Mutating a minibinder against a low molecular weight protein arginine phosphatase

The target was the low molecular weight protein arginine phosphatase from Caldalkalibacillus: MKHILFVCTGNTCRSPLAESLLRHKAPELFHVQSAGIAAVEGGAAAEHVQRLLAEQGVQLDHQSQNVSPELMEWADLILTMTAAHQAILQDMYPEKKDTIYPLKKYVDPNCEQVNIMDPFGGDYHIYKFTMEEIDALLEQLKAKHMDE

The starting design was a helical minibinder of 79 residues: GLSPEERFERAIRRFAERFFRNDPEFRSRAYRYLEEGDLEAAFDLVFFYARRRYGESSPEYRELYEEVYRRYREYRRSQ

Modelled complex:
């Protein structure tokens, strides 16, 4: 089973959505965690994230955490929400360089818009749009690993 | 007065100048992000460096958190 680490800035919006959705879709294929570049340790996911996942019947069990050497070693594949996240992690963890990809680029190498927009501070509709974008990418991720 | 974006950028610059004074690779990268207007990337770099260099329990990290993270939240809410 492949270990996936999703990374965003705060570990309250994008990466908890990705973590929870992928765990729900394909628990037989992946062990999933998420982390932030600048998280408040032990914090909850954003309220809109909690509401959206509840509406989808998706279990959320989340405490925000920062990227750490232990998490980076644990992960087989690190999927970031932005290209900047990738670059920072590659610089800090050069030995893991070839396992770090923006999620969009990993599932669609031809994509031109690599970043997933941070919904932080936005309303329910902005969060829902972000969740739907991530959900579609995770369907592609699941399919990519089933056909390998 | 200054906009939330300008206050956030100023806070990032202050800490980048202080933390990267003797680390030209990180200083150059931070200034590149700032010149490009990628404030989220500059923010990510400063916090990651501070956590790794000083630790989450350090006075340096706490000061950064109290001054820059608050500005980040204000900036994001204003977009």
């Amino acid at each position: 089973m492949k270990h996936i680490l999703f990374v965003c800035t705060g570990n309250t919006c994008r990466s908890p959505l990705a973590e929870s959705l992928l765990r729900h879709k394909a628990p037989e294929l992946f062990h999933v965690q998420s982390a932030g570049i600048a998280a408040v340790e032990g914090g909850a996911a954003a309220e809109h994230v909690q509401r959206l996942l509840a509406e989808q019947g998706v279990q959320l069990d989340h405490q925000s955490q920062n990227v750490s050497p232990e998490l980076m070693e644990w992960a087989d594949l690190i999927l970031t929400m932005t290209a900047a996240h990738q670059a920072i992690l590659q610089d800090m963890y050069p030995e893991k360089k070839d396992t770090i990809y923006p999620l969009k680029k990993y599932v669609d190498p031809n994509c031109e818009q690599v970043n997933i927009m941070d919904p932080f501070g936005g309303d329910y509709h902005i969060y829902k749009f972000t969740m739907e974008e991530i959900d579609a990418l995770l369907e592609q991720l699941k399919a990519k690993h089933m056909d390998e | 007065g200054l906009s939330p974006e300008e206050r956030f950028e100023r806070a990032i610059r202050r800490f980048a100048e202080r933390f990267f004074r003797n680390d030209p690779e990180f200083r150059s990268r931070a200034y590149r992000y700032l010149e490009e207007g990628d404030l989220e990337a500059a923010f990510d770099l400063v916090f990651f460096y501070a956590r790794r260099r000083y630790g989450e329990s350090s006075p340096e990290y706490r000061e950064l958190y109290e001054e820059v993270y608050r500005r980040y939240r204000e900036y994001r809410r204003s977009q």

The site had a hydrophobic patch formed by target I37, V67, I88, L89, M92 and Y93, with acidic D91 at its edge. Beside it ran loops carrying T9, A38, V40, E41 and N66, and farther along D118 and F120. The binder laid helix 3 across the middle, with helices 2 and 4 on either side. All structures and binding effects here are model predictions, and experiments might show something different.

The first variant, L45E with Y61H, was predicted to impair binding. Binder L45 had packed against target I88, while Y61 only grazed A39. The variant could not be placed reliably. A carboxylate is a poor partner for isoleucine, which makes L45E the likelier cause, but the mutations were not separated.

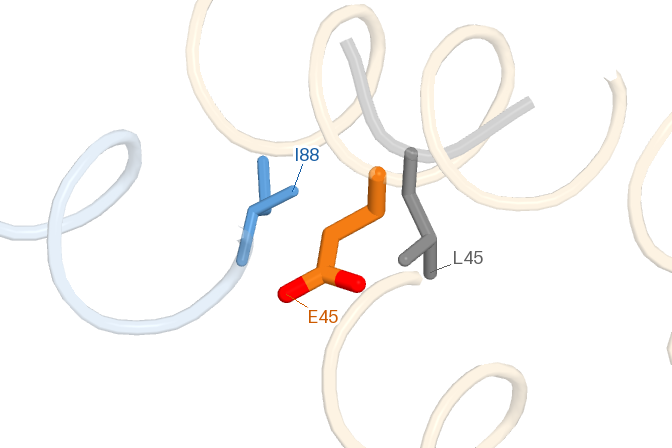
L45E beside target I88, with the old side chain in gray, the new one in orange and the target in blue. Dashes in these pictures mark polar contacts in a single prediction; only those that persist from model to model count as bonds in the text.

Y54F left predicted affinity about the same. Neither ring kept a steady contact with the target from this spot on helix 3, so the hydroxyl apparently had no interface role. The start remained the working design.

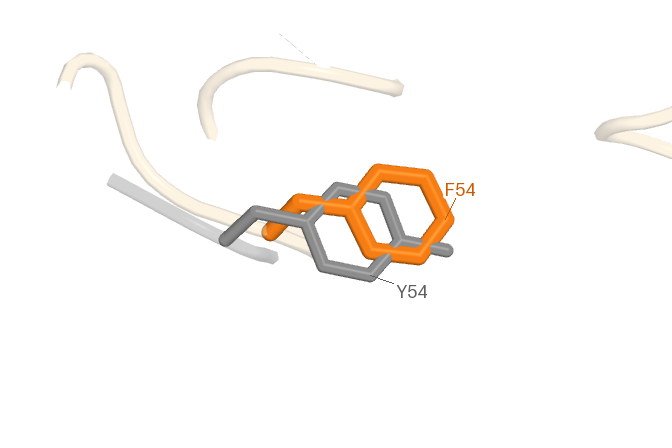
Y54F, with no target residue near enough to draw.

With E40D and R77N together, computed binding was essentially unchanged. Binder E40 had hydrogen-bonded to target T9 and formed a salt bridge with R14, but also sat near the like charge of D118. The shorter aspartate held none of these contacts, so lost attraction and relieved repulsion may have cancelled. Position 77 merely brushed target G121 before and after.

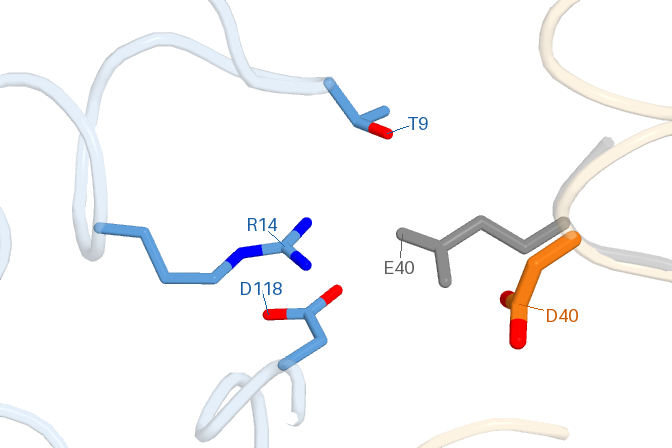
E40D with target T9, R14 and D118.

Y65F made little difference to predicted affinity. The tyrosine on helix 4 had rested against target V40. The variant's pose was too uncertain to say whether phenylalanine did likewise.

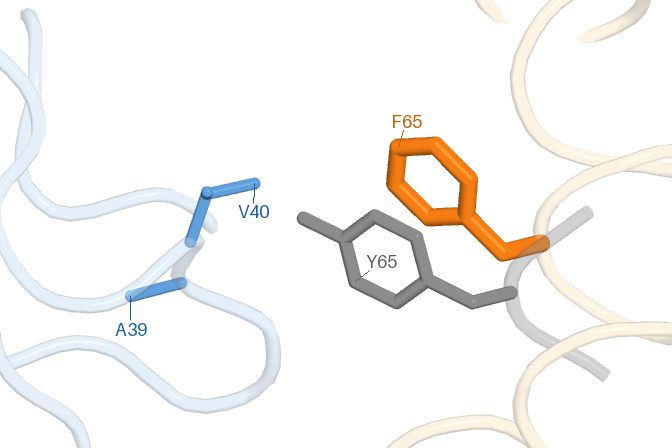
Y65F near target A39 and V40.

Computed binding also held level with F48Y. Binder F48 sat in the middle of the hydrophobic patch. Tyrosine kept target I37, I88 and M92 but lost V67, L89 and Y93, and the neighboring binder residues F43, D44 and R51 each gave up some contact. These losses do not explain the level result.

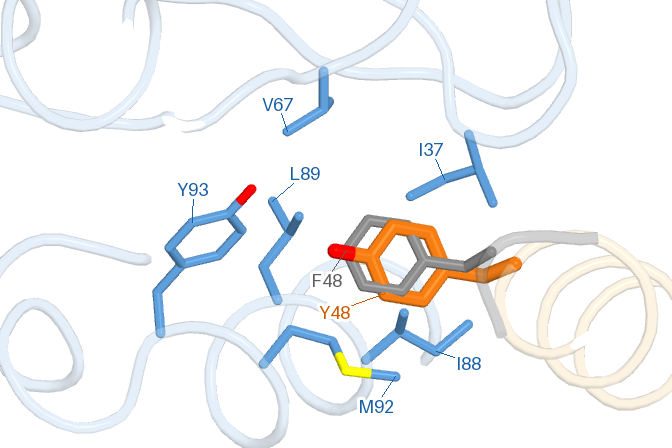
F48Y among target I37, V67, I88, L89, M92 and Y93.

R52G had no clear effect on predicted binding. It removed a helix 3 side chain that had lain against target M92, suggesting that this contact was dispensable, although the variant had no dependable pose.

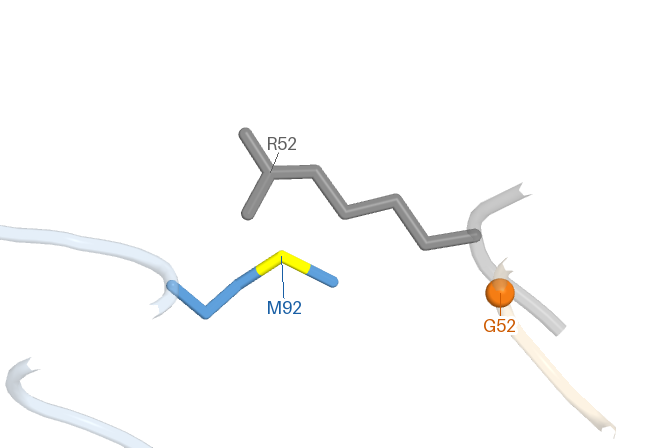
R52G beside target M92.

For R73Q, predicted affinity stayed much as it was. Glutamine packed against target F120 from helix 4 as arginine had, so the positive charge seemed unnecessary there.

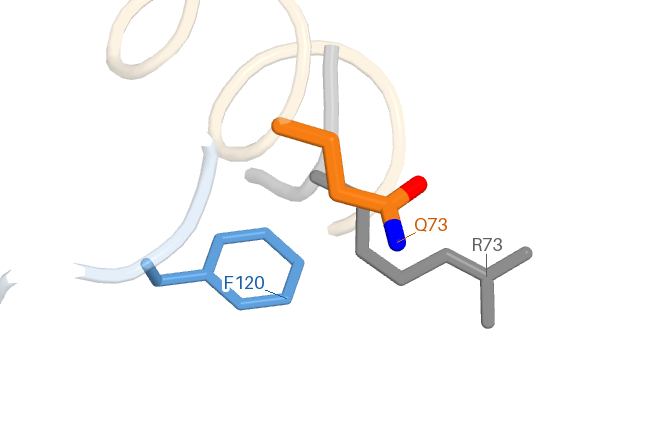
R73Q beside target F120.

Y65W left computed binding about where it had been. Whether the larger ring preserved tyrosine's contact with target V40 was unclear, since the pose was unreliable. Neither aromatic replacement had offered an advantage.

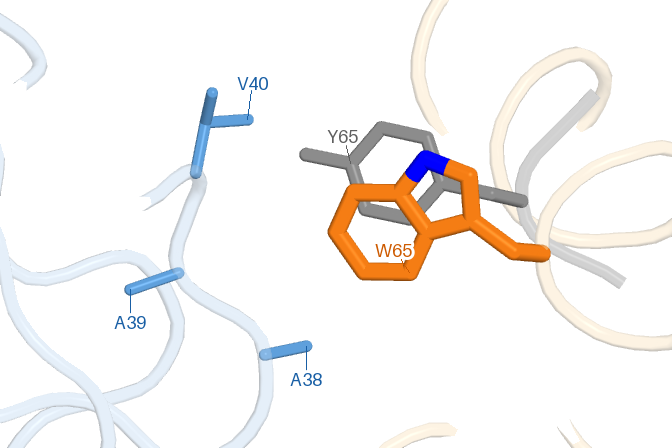
Y65W near target A38, A39 and V40.

R51E with R76Y was predicted to impair binding. Binder R51 had donated hydrogen bonds to target N66 and the backbone of I37 and V67, which glutamate cannot do. R76 had formed a salt bridge with target D118, bonded to its backbone and packed against F120, and tyrosine lacks the charge for that bridge. No trustworthy pose emerged, and either loss could have been responsible. The working design was still the start.

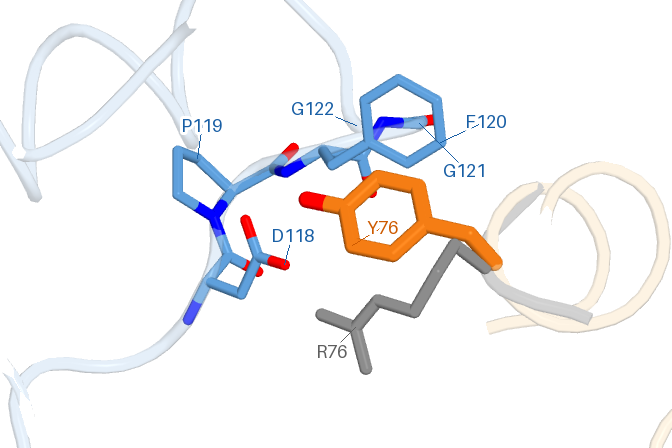
R76Y, with the variant laid onto the earlier design's pose, near target D118, P119 and F120.

With F26R and R73E, predicted affinity increased greatly. On helix 2, F26 had packed against target M92, whereas arginine formed a salt bridge with D91. Binder Y49 also gained a hydrogen bond to D91 and packing against M92. On helix 4, E73 let go of target F120. Pairing the acidic edge of the patch with a positive charge is the most plausible explanation, though neither mutation was tested alone. Both entered the working design.

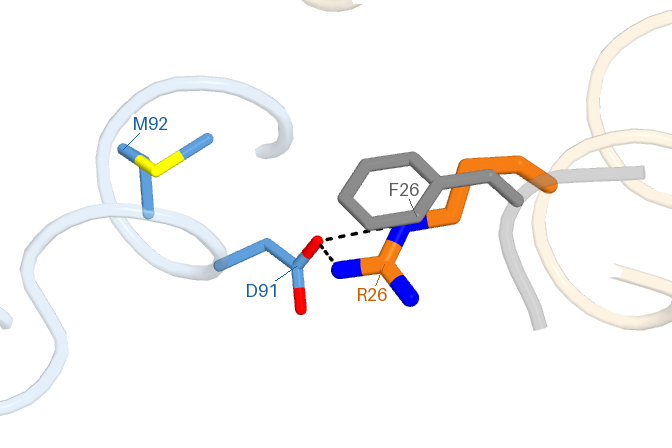
F26R with target D91 and M92.

F48M was predicted to improve binding further and was kept. In the working design, F48 had touched target I37, I88, L89 and M92, and methionine exchanged L89 for V67. Binder R26 now packed against M92, R29 against D91, and R52 bonded to the M92 backbone, while Y49, R51 and R76 each lost a hydrogen bond. A flexible side chain may have let the helix settle onto the patch better than either aromatic ring had.

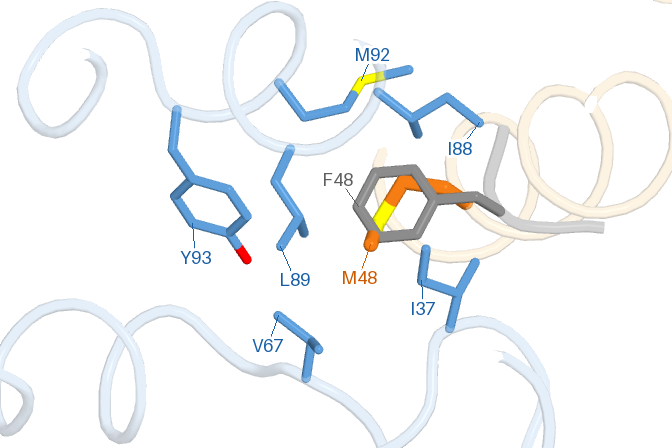
M48 replacing F48 among target I37, V67, I88, L89, M92 and Y93.

R52V brought no appreciable change in computed binding. Valine still touched target M92, but gave up arginine's backbone hydrogen bond and its packing against Y93. As with glycine, the arginine appeared expendable, though it stayed in the working design.

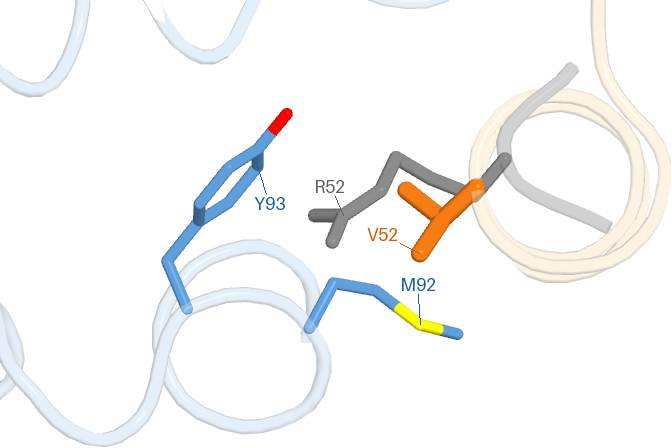
R52V with target M92 and Y93.

Computed binding went down sharply with D44H. Binder D44, on helix 3, had hydrogen-bonded to target T9 and H85 while fitting against T9 and I37. The variant could not be positioned with confidence. Histidine is bulkier and lacks the carboxylate, so it probably could not fill this snug polar position.

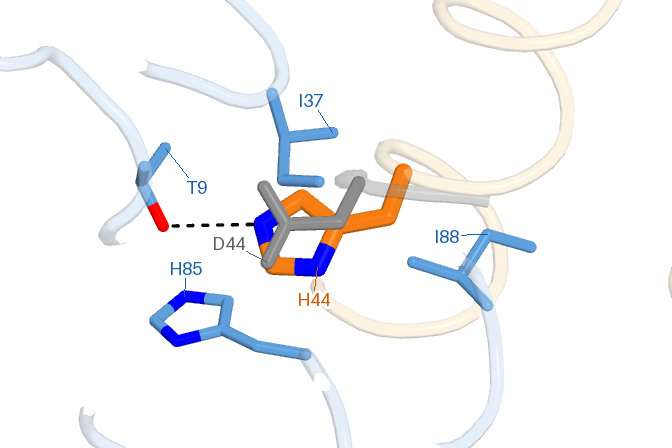
D44H with target T9, I37, H85 and I88.

E56R decreased predicted affinity. Binder E56, in a loop, had sat near target E41, so reversing its charge might have looked attractive. However, arginine hardly reached E41, and glutamate's hydrogen bond to N66 was gone. Binder R26, R52 and Y65 lost packing, and E25 came near the like charge of target D91, although Y49 regained its bond to D91. The lost contacts apparently outweighed any relief of repulsion.

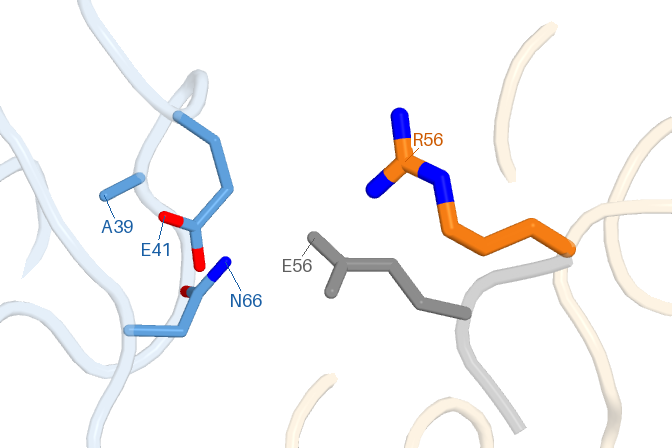
E56R near target A39, E41 and N66.

M48L raised computed binding and joined the working design. Methionine had touched target I37, V67, I88 and M92, while leucine left I37 and V67 and packed against I88, L89, M92 and Y93. Binder R29 gained a hydrogen bond to the backbone of target A87, and Y65 lost contact with V40. A compact, branched side chain seemed to suit the helical side of the patch best among those tried.

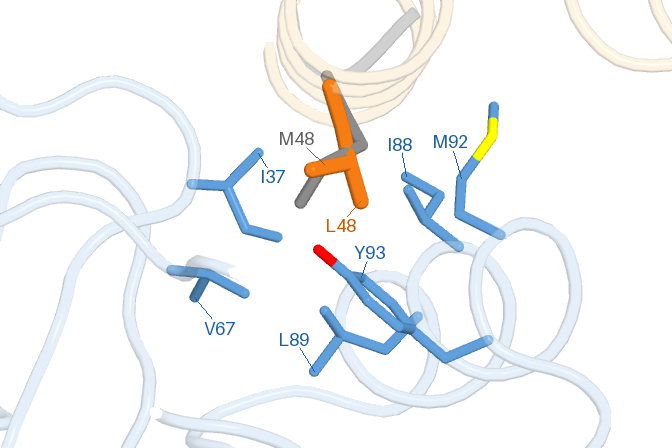
M48L among target I37, V67, I88, L89, M92 and Y93.

E40P with Y72F was predicted to impair binding severely. Binder E40 had by then been packing against target T9, still near D118, and proline made no steady contact. F72 kept the tyrosine's packing against T9, while R29 lost its bond to A87. Since aspartate had been tolerated at position 40 without steady contacts, proline's backbone constraints may have disturbed helix 3, but a contribution from Y72F cannot be excluded.

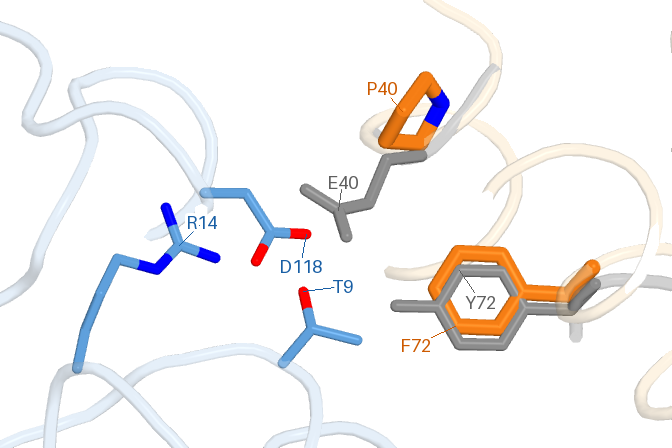
The E40P and Y72F variant near target T9, R14 and D118.

The best design overall carried F26R, F48L and R73E, with a confidently modelled interface and far better predicted binding than the start: GLSPEERFERAIRRFAERFFRNDPERRSRAYRYLEEGDLEAAFDLVFLYARRRYGESSPEYRELYEEVYRRYEEYRRSQ

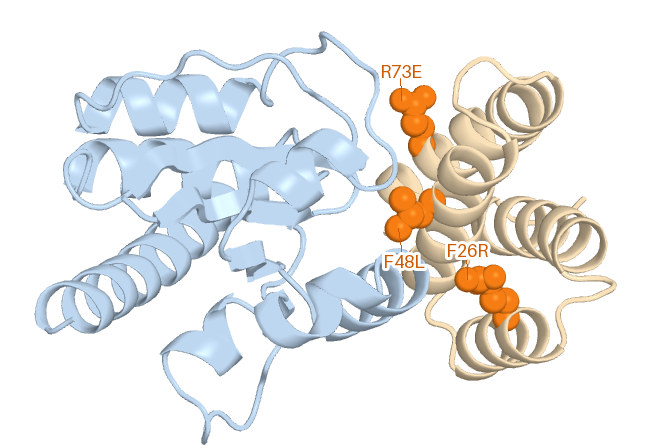
The final complex, with the target in pale blue, the binder in pale orange and side chains that differ from the start as orange spheres.

For this target, the predictions favor an aliphatic side chain at binder position 48, preferably leucine, against target I88, L89, M92 and Y93, and aspartate at 44 beside T9. They favor arginine at 26 facing D91, though it was only tested alongside R73E, and glutamate over arginine at 56. Paired mutations give weaker support for keeping leucine at 45 against I88, arginine at 51 for N66 and the I37 backbone, and arginine at 76 for D118. Positions 52, 54 and 65 tolerated the replacements tried, as did 73 with glutamine. The predictions argue against histidine at 44 and, less certainly, against acidic residues at 45 or 51 and proline at 40.